Researcher: The target is a bacterial rhodanese domain-containing protein: MQIKQITPPEAKAALDADPSAVYLDVRTEMEFAMGHPTGAINVPIASPDSATGGMRLNPDFLAVAQKVLPKDRPIFCGCQVGQRSQMAAQVLVQAGYTNVANVQGGFGGARDTTGWKAAGLPVSSEAGDDVSYAGLRKKAGL

The starting nanobody, numbered sequentially along its chain, is: DVQLVESGGGLVQPGGSLRLSCAASESYLRGAVVAWYRQGPGEQRELVAVIDVRGFALYADSVKGRFTISRDNAKNMVYLLMSNLRPEDTAVYYCNRWGGDPWGQGTQVTVSS

Modelled complex:
């Protein structure tokens, strides 16, 4: 399964060109609240598990995504460095999403890839019901 | 450098079973969400199964009920038990966390009569 890869500047340009396109931030709610691409919505793919020190998959990820994201819209999955969002994109494609890309470098950047923040792209910390996971879960009836 | 090692593949008849193992150098798999993928001849690599740290698993529809992903957190090992194998399961199988680089060499599974 090959997921389209896009840089943060390319994602910004695509978001500007198409009002229907969505930046899907799949980081934790805490990461989103501390700063995210302006206009992004948050549906975490996984969260920290304090009992094990590892990561738990979000069992509601696909259920929430399917209720709030039409399957034909351009979706740019982003996380902190681009790894978690790769998995999220794969899950969406298997569920029938047809226009999904992974944002290389994510919000914070990877070793060889400049992230959204370092590229000087717009950042917000607003977490109202239209973008926060809590609000999106409520909209999805969960 | 992280190294991923897949093992347990082989030649098997339809209806047979195999158990694949996934190991990595260092603590690369510790606590991670780990997945199995497969790539058939001339095909793209596809997601087969995913497991989190607590053992919660997701499966592709094509393998549900036949494959079981599991993990041993003490050994940092992940497994894929494949039962009732079919010729269409023939592929190189890979494990990975989050589906990104690096990738191992994979382990070949061949199902033929």
């Amino acid at each position: 399964m090959q997921i389209k890869q896009i840089t943060p500047p390319e994602a910004k340009a695509a978001l500007d060109a198409d009002p229907s396109a969505v930046y899907l931030d799949v980081r934790t709610e805490m990461e989103f609240a501390m700063g995210h691409p302006t206009g992004a919505i948050n549906v975490p793919i996984a969260s920290p598990d304090s009992a094990t020190g590892g990561m738990r998959l979000n069992p509601d990820f696909l259920a929430v995504a399917q209720k709030v994201l039409p399957k034909d819209r351009p979706i740019f999955c982003g996380c902190q460095v681009g790894q978690r969002s790769q998995m999220a994109a794969q899950v969406l494609v298997q569920a029938g999403y047809t226009n999904v890309a992974n944002v290389q470098g994510g919000f914070g950047g990877a070793r060889d890839t400049t992230g959204w923040k370092a590229a000087g792209l717009p950042v917000s910390s607003e977490a109202g019901d239209d973008v926060s996971y809590a609000g999106l879960r409520k909209k999805a009836g969960l | 450098d992280v190294q991923l090692v897949e093992s347990g593949g082989g030649l098997v008849q339809p209806g047979g079973s195999l158990r694949l193992s996934c190991a990595a150098s260092e603590s690369y798999l510790r606590g991670a969400v780990v997945a199995w993928y497969r790539q058939g001849p001339g095909e793209q690599r596809e997601l087969v199964a995913v497991i989190d740290v607590r053992g919660f698993a997701l499966y592709a529809d094509s393998v549900k009920g036949r494959f079981t992903i599991s993990r041993d957190n003490a050994k940092n090992m992940v497994y894929l038990l494949m039962s009732n194998l079919r010729p269409e399961d023939t592929a190189v199988y890979y494990c990975n966390r989050w589906g990104g680089d690096p990738w191992g060499q994979g382990t070949q599974v061949t199902v033929s009569s």

Modeller: Both the structures and the outcomes are computed, so every statement about binding is a prediction and not a measurement.

Researcher: What do V50L in CDR2 and W98E in CDR3 do?

Modeller: Together they are predicted to be damaging. L50 keeps valine's contacts with target L57 and M87. W98, however, lies against target A46, Q83, R84 and M87, and glutamate retains only M87. Trading a broad ring for a charge probably costs useful packing, although binder V33 now also reaches M87. The starting design remains the template.

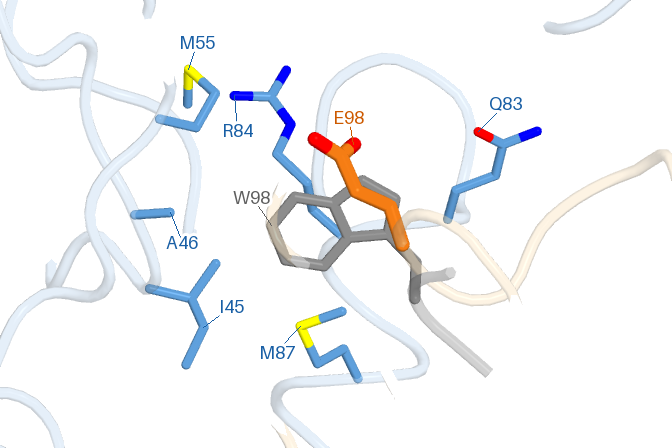
W98E near target A46, Q83, R84 and M87, with the old side chain gray, the new one orange and target residues blue. Throughout, dashed lines are the polar contacts of just the one model drawn; the text goes by what most predictions agree on, which may be fewer bonds.

Researcher: How about D52Y, F56L and L58F, all in CDR2?

Modeller: This mutant is predicted to be strongly deleterious, and it has no reliable docking position. In the template all three residues meet target L57: D52 hydrogen-bonds to its backbone, F56 rests on it and on target P59, and L58 grazes it. Rearranging so much bulk around one leucine may spoil the fit.

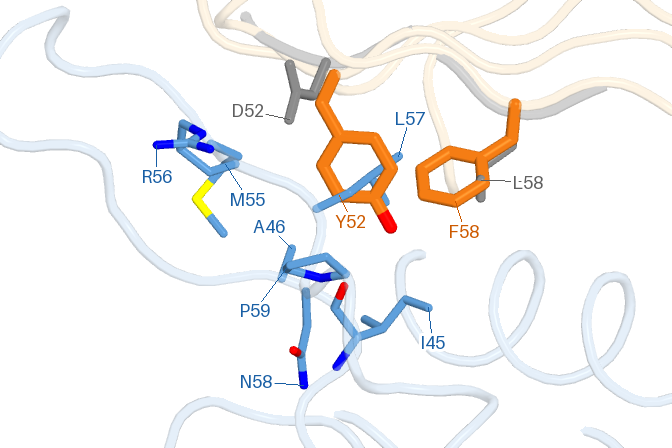
D52Y and L58F overlaid on the template's pose, near target R56, L57 and P59.

Researcher: And G31R and V33G in CDR1, with W98E?

Modeller: They are expected to hurt badly, leaving the binding mode unresolved. G31 normally shares a backbone hydrogen bond with target M55, while V33 sits against target L57. Glycine at 33 and glutamate at 98 both remove nonpolar surface, which plausibly weakens two parts of the interface at once.

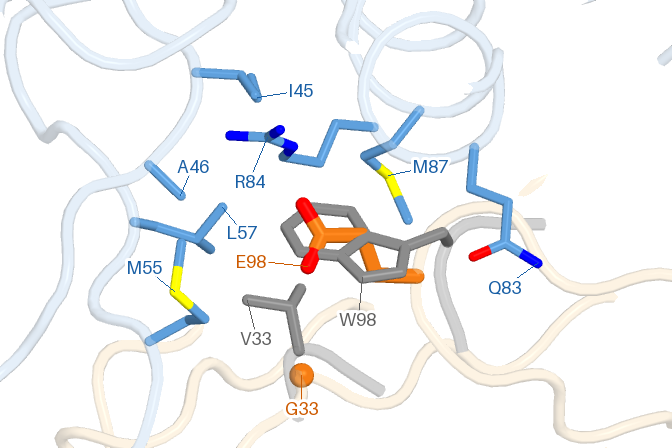
W98E and V33G overlaid on the template's pose, near target L57, R84 and M87.

Researcher: What happens with V33W and R54T?

Modeller: The pair is predicted to be severely damaging, with no convincing complex. Tryptophan may be too large for valine's place beside target L57. In CDR2, R54 forms a salt bridge with target D49, and a short, neutral threonine cannot supply that.

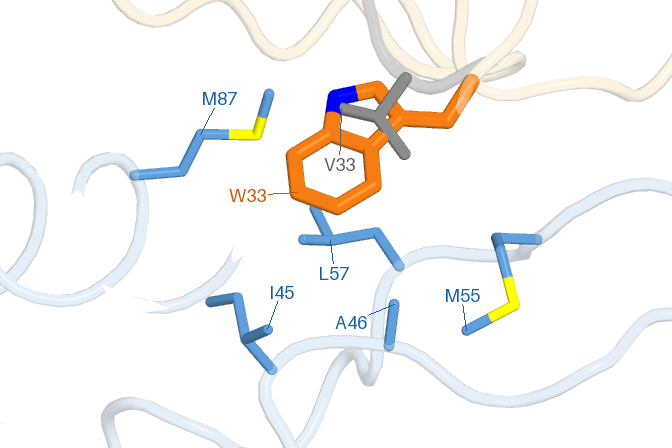
V33W near target M55, L57 and M87.

Researcher: What about V33T, F56N and W98L?

Modeller: The prediction is again strongly deleterious, and the nanobody's placement is uncertain. Threonine and asparagine put polar groups where valine and phenylalanine cover target L57, while leucine shrinks the side chain facing target M87. Their separate effects cannot be read from this mutant.

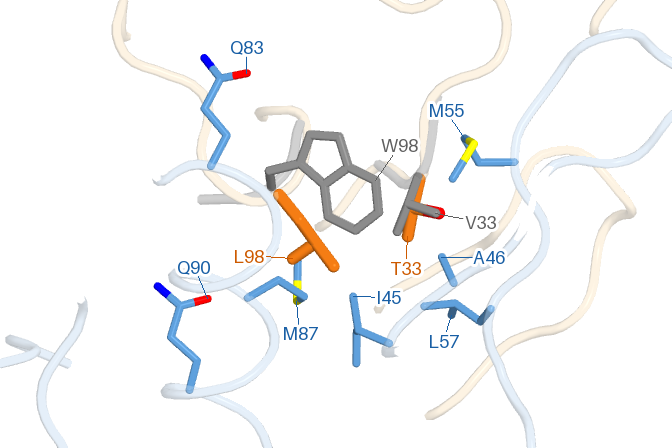
W98L and V33T overlaid on the template's pose, near target L57 and M87.

Researcher: Suppose the changes are G31A and V50Y.

Modeller: That is expected to hurt a great deal, and no dependable pose emerges. V50 fits against target L57 and M87, where tyrosine could be crowded. Alanine might also disturb the backbone shape that lets G31 bond to target M55.

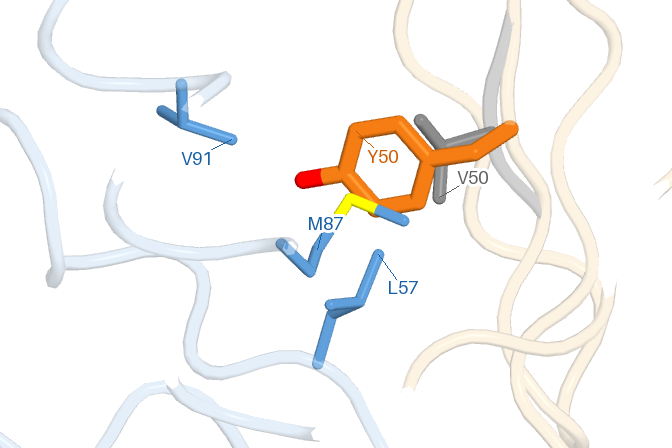
V50Y overlaid on the template's pose, near target L57, M87 and V91.

Researcher: How do G31D, D52E and L58R fare?

Modeller: They are predicted to be highly damaging, with no trustworthy arrangement of the chains. Glutamate keeps D52's charge, but its extra length may misplace the hydrogen bond to the target L57 backbone. The other changes add charges beside the target's nonpolar M55 and L57.

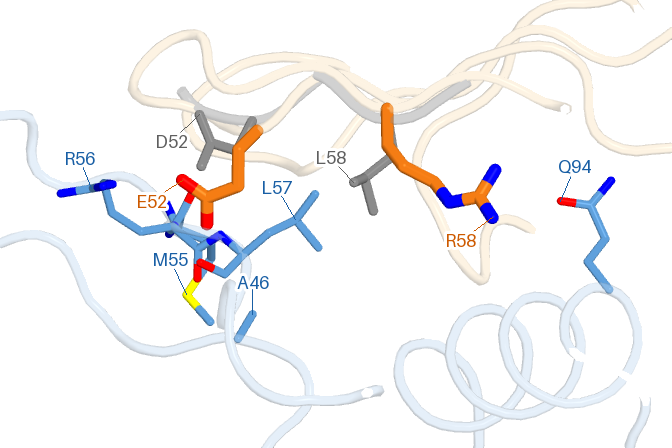
D52E and L58R overlaid on the template's pose, near target R56, L57 and Q94.

Researcher: What comes of D52G and L58I in CDR2, with G99D in CDR3?

Modeller: This combination is predicted to be advantageous, and it becomes the template. Where leucine only skims target L57, I58 settles against both L57 and V91, suggesting that the branched shape suits this hydrophobic patch. Glycine gives up D52's packing and hydrogen bond. G99 lightly touches target Q86, M87 and Q90, whereas D99 just brushes Q83.

Other hydrogen bonds shift too. The backbones of binder Y59 and D61 take over from L47 in bonding to target Q94, and binder Y37 loses its bond to target Q90. No single change can be credited with the gain.

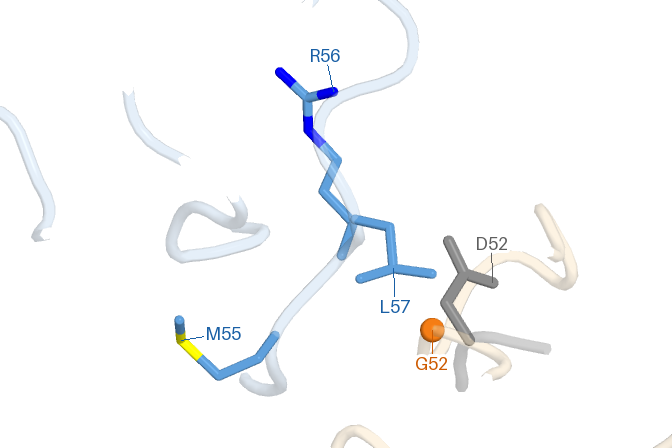
D52G near target M55, R56 and L57.

Researcher: On that template, what do W98A and D99N do?

Modeller: They are expected to hurt severely, and the docking becomes unreliable. W98 here covers target I45, A46, R84 and M87, a surface that alanine's methyl group can hardly fill. Asparagine also removes a negative charge from the neighborhood of target R84.

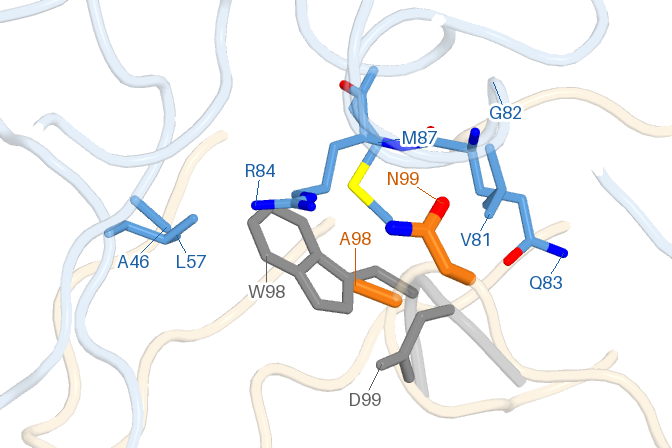
W98A and D99N overlaid on the template's pose, near target Q83, R84 and M87.

Researcher: And R54Y with D101E in CDR3?

Modeller: A strongly deleterious effect is predicted, without a credible pose. Both positions make salt bridges in the template, R54 with target D49 and D101 with target R111. Tyrosine cannot form the former, and the longer glutamate may alter the latter.

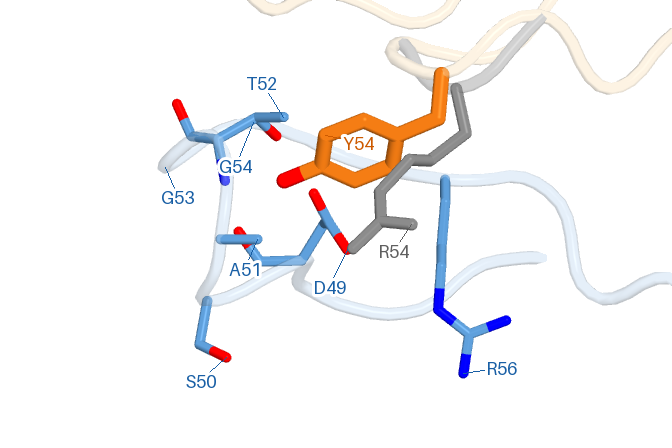
R54Y overlaid on the template's pose, near target D49, T52 and R56.

Researcher: What about G52S, I58V and Y59I in CDR2?

Modeller: These are predicted to be very damaging, and the complex is left undefined. Serine adds a small side chain near target M55, R56 and L57, valine shortens the reach toward L57 and V91, and isoleucine replaces a residue whose backbone bonds to target Q94. Those contacts do not readily explain so large a loss.

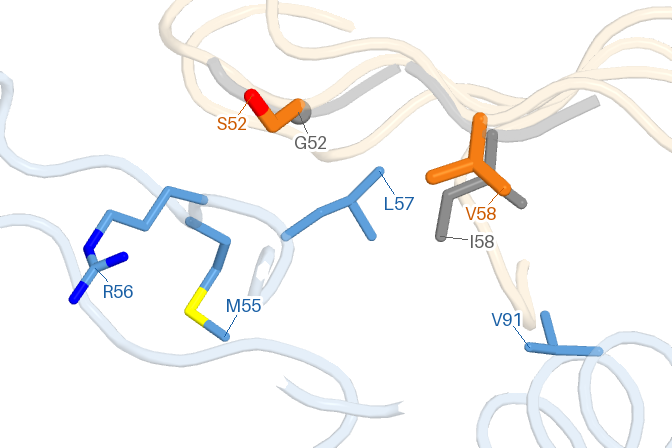
I58V and G52S overlaid on the template's pose, near target R56, L57 and V91.

Researcher: How does a mutant with G52D and W98L compare?

Modeller: It is predicted to be beneficial and takes over as the template, keeping I58 and D99. The restored D52 again rests on target R56 and L57 and hydrogen-bonds to the L57 backbone. L98 holds on to target R84 and M87 but gives up I45 and A46, and binder V53 loses some packing.

Next door, D99 gains a backbone hydrogen bond to target Q83 and lies against R84, with which it forms a salt bridge. The smaller leucine may let CDR3 sit closer, though the benefit could also come from D52. W98L was in the poor mutant with V33T and F56N too, so its surroundings seem to matter.

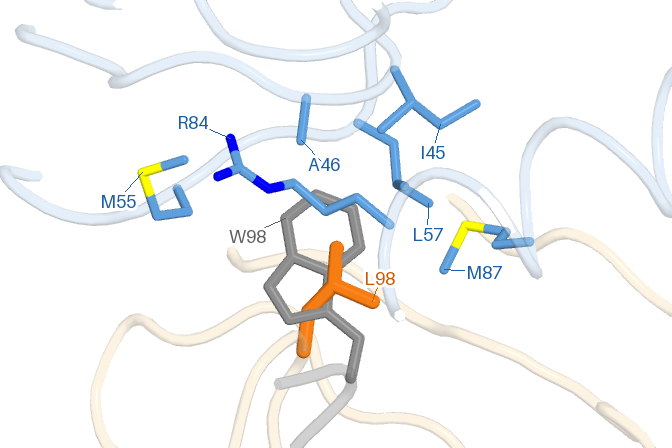
W98L near target A46, R84 and M87.

Researcher: From there, what do R54N, L98T and G100F do?

Modeller: They are expected to hurt substantially. N54 loses the salt bridge and only brushes target D49, T52 and R56. T98 keeps target M87 and gains a backbone hydrogen bond to R84, but no longer packs against it. F100 retains glycine's backbone bond to target Q83. Meanwhile, binder D99 loses its Q83 bond and R84 packing, and F56 leaves target P59. New contacts at binder V53 and D101 apparently do not compensate.

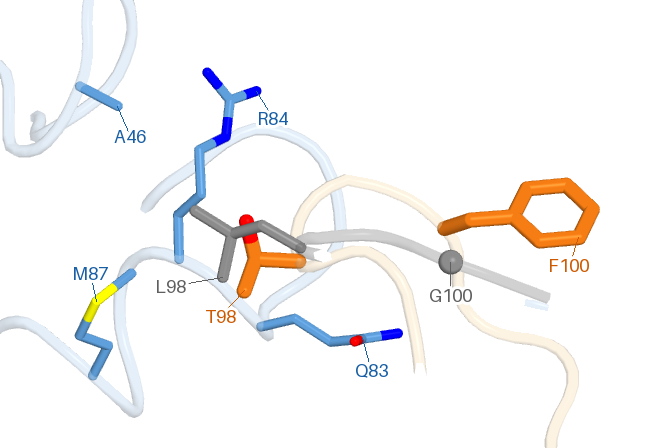
L98T and G100F near target Q83, R84 and M87.

Researcher: And V33T, R54L and D99G?

Modeller: The set is predicted to be heavily damaging, with no pose that can be trusted. It removes the charges that pair with target D49 and R84, and brings a hydroxyl to where V33 meets target M55 and L57. Any of these could contribute.

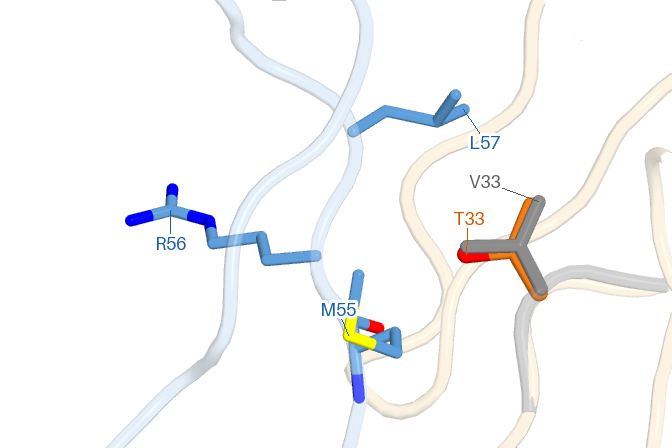
V33T overlaid on the template's pose, near target M55, R56 and L57.

Researcher: What about V50R, R54K and F56Y?

Modeller: This mutant is predicted to be strongly deleterious. R50 still contacts target L57 and M87, but places a charge against hydrophobic side chains. K54 stays on target R56 yet loses the D49 salt bridge, so positive charge alone seems insufficient. Y56 keeps phenylalanine's contacts with target L57 and P59. The framework gains some backbone hydrogen bonds, while binder D61 and D99 lose theirs to target Q94 and Q83.

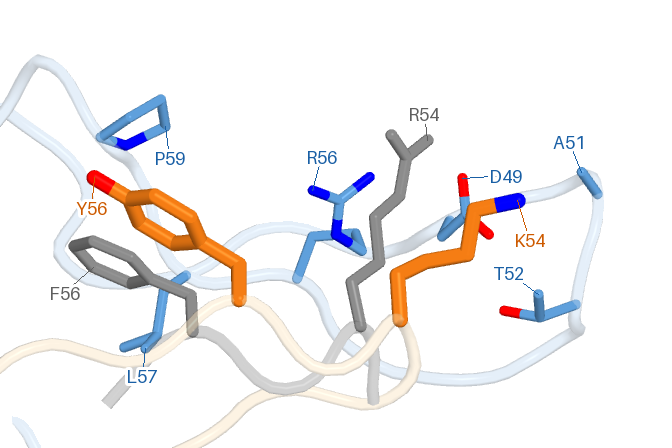
R54K and F56Y near target D49, R56, L57 and P59.

Researcher: How do V50Y, D99I and G100N turn out?

Modeller: They are expected to hurt greatly, and the binding position is unclear. Tyrosine may again crowd target L57 and M87. Isoleucine cannot pair with target R84 as D99 does, and asparagine may restrict the backbone through which G100 bonds to target Q83.

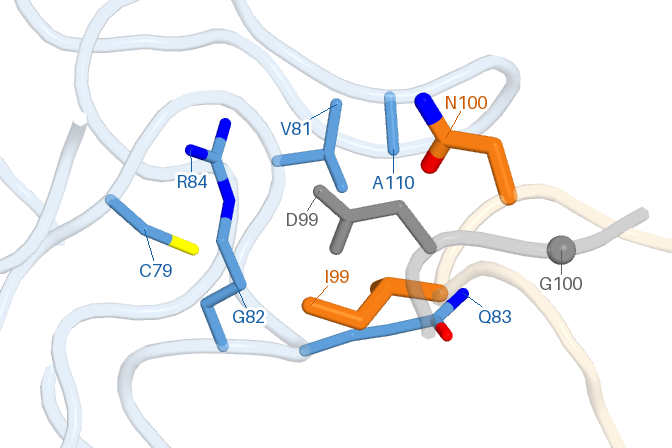
D99I and G100N overlaid on the template's pose, near target Q83 and R84.

Researcher: What is the effect of V33Y, V53P and D99P?

Modeller: The predicted effect is severely damaging, with no well-defined complex. V53 and D99 use their backbones to bond to target M55 and Q83, and proline both stiffens a backbone and lacks its amide hydrogen. Tyrosine also adds bulk where V33 meets target M55 and L57.

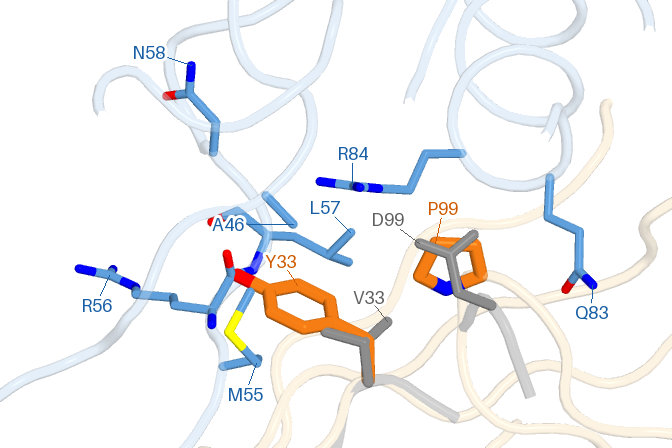
D99P and V33Y overlaid on the template's pose, near target M55, L57, Q83 and R84.

Researcher: And Y59W, R97H and L98V?

Modeller: They are predicted to be deleterious. W59 loses tyrosine's backbone hydrogen bond to target Q94, while H97, like arginine, only grazes target Q83. V98 still meets target R84 and M87, but binder D99 loses its bond to Q83, even as W103 gains contact there. The missing hydrogen bonds may account for the decline.

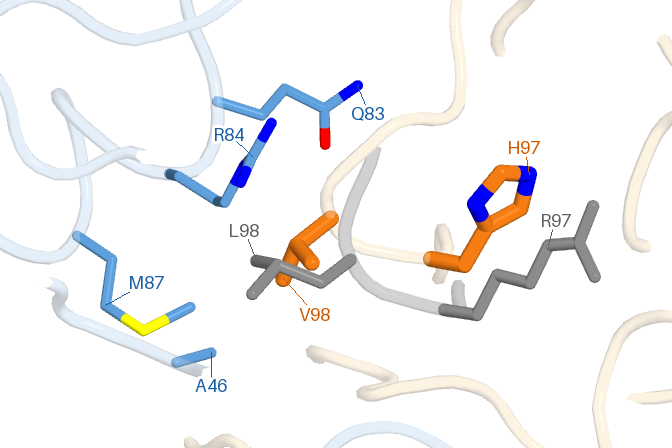
L98V and R97H near target Q83, R84 and M87.

Researcher: Which design comes out best overall?

Modeller: The template carrying L58I, W98L and G99D, with D52 restored. It is predicted to be far better than the start, although its modelled interface is only moderately confident.

Its sequence is: DVQLVESGGGLVQPGGSLRLSCAASESYLRGAVVAWYRQGPGEQRELVAVIDVRGFAIYADSVKGRFTISRDNAKNMVYLLMSNLRPEDTAVYYCNRLDGDPWGQGTQVTVSS

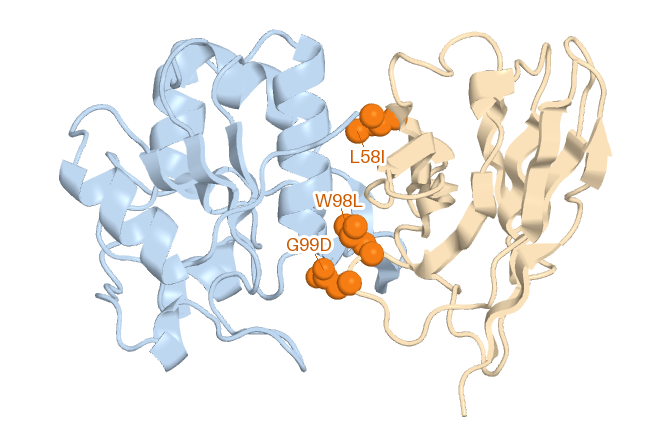
The whole final complex, with the target pale blue, the binder pale orange and the side chains that differ from the start as orange spheres.

Researcher: What does this target want from a binder?

Modeller: The predictions favor nonpolar cover for target L57 and M87: compact valines at binder 33 and 50, phenylalanine at 56, isoleucine at 58 and leucine at 98. Around that core they favor arginine at 54 for target D49, aspartate at 99 for target R84, and aspartate at 52 for the L57 backbone, though glycine also appears in an improved design. Backbone hydrogen bonds complete the interface, from binder G31 and V53 to target M55, Y59 and D61 to target Q94, and D99 and G100 to target Q83.

The predictions argue against large aromatics at 33 or 50, charges on the hydrophobic patch, prolines at the backbone bonds and any of the tested replacements for R54. Because every mutant combines changes, these preferences remain inferences.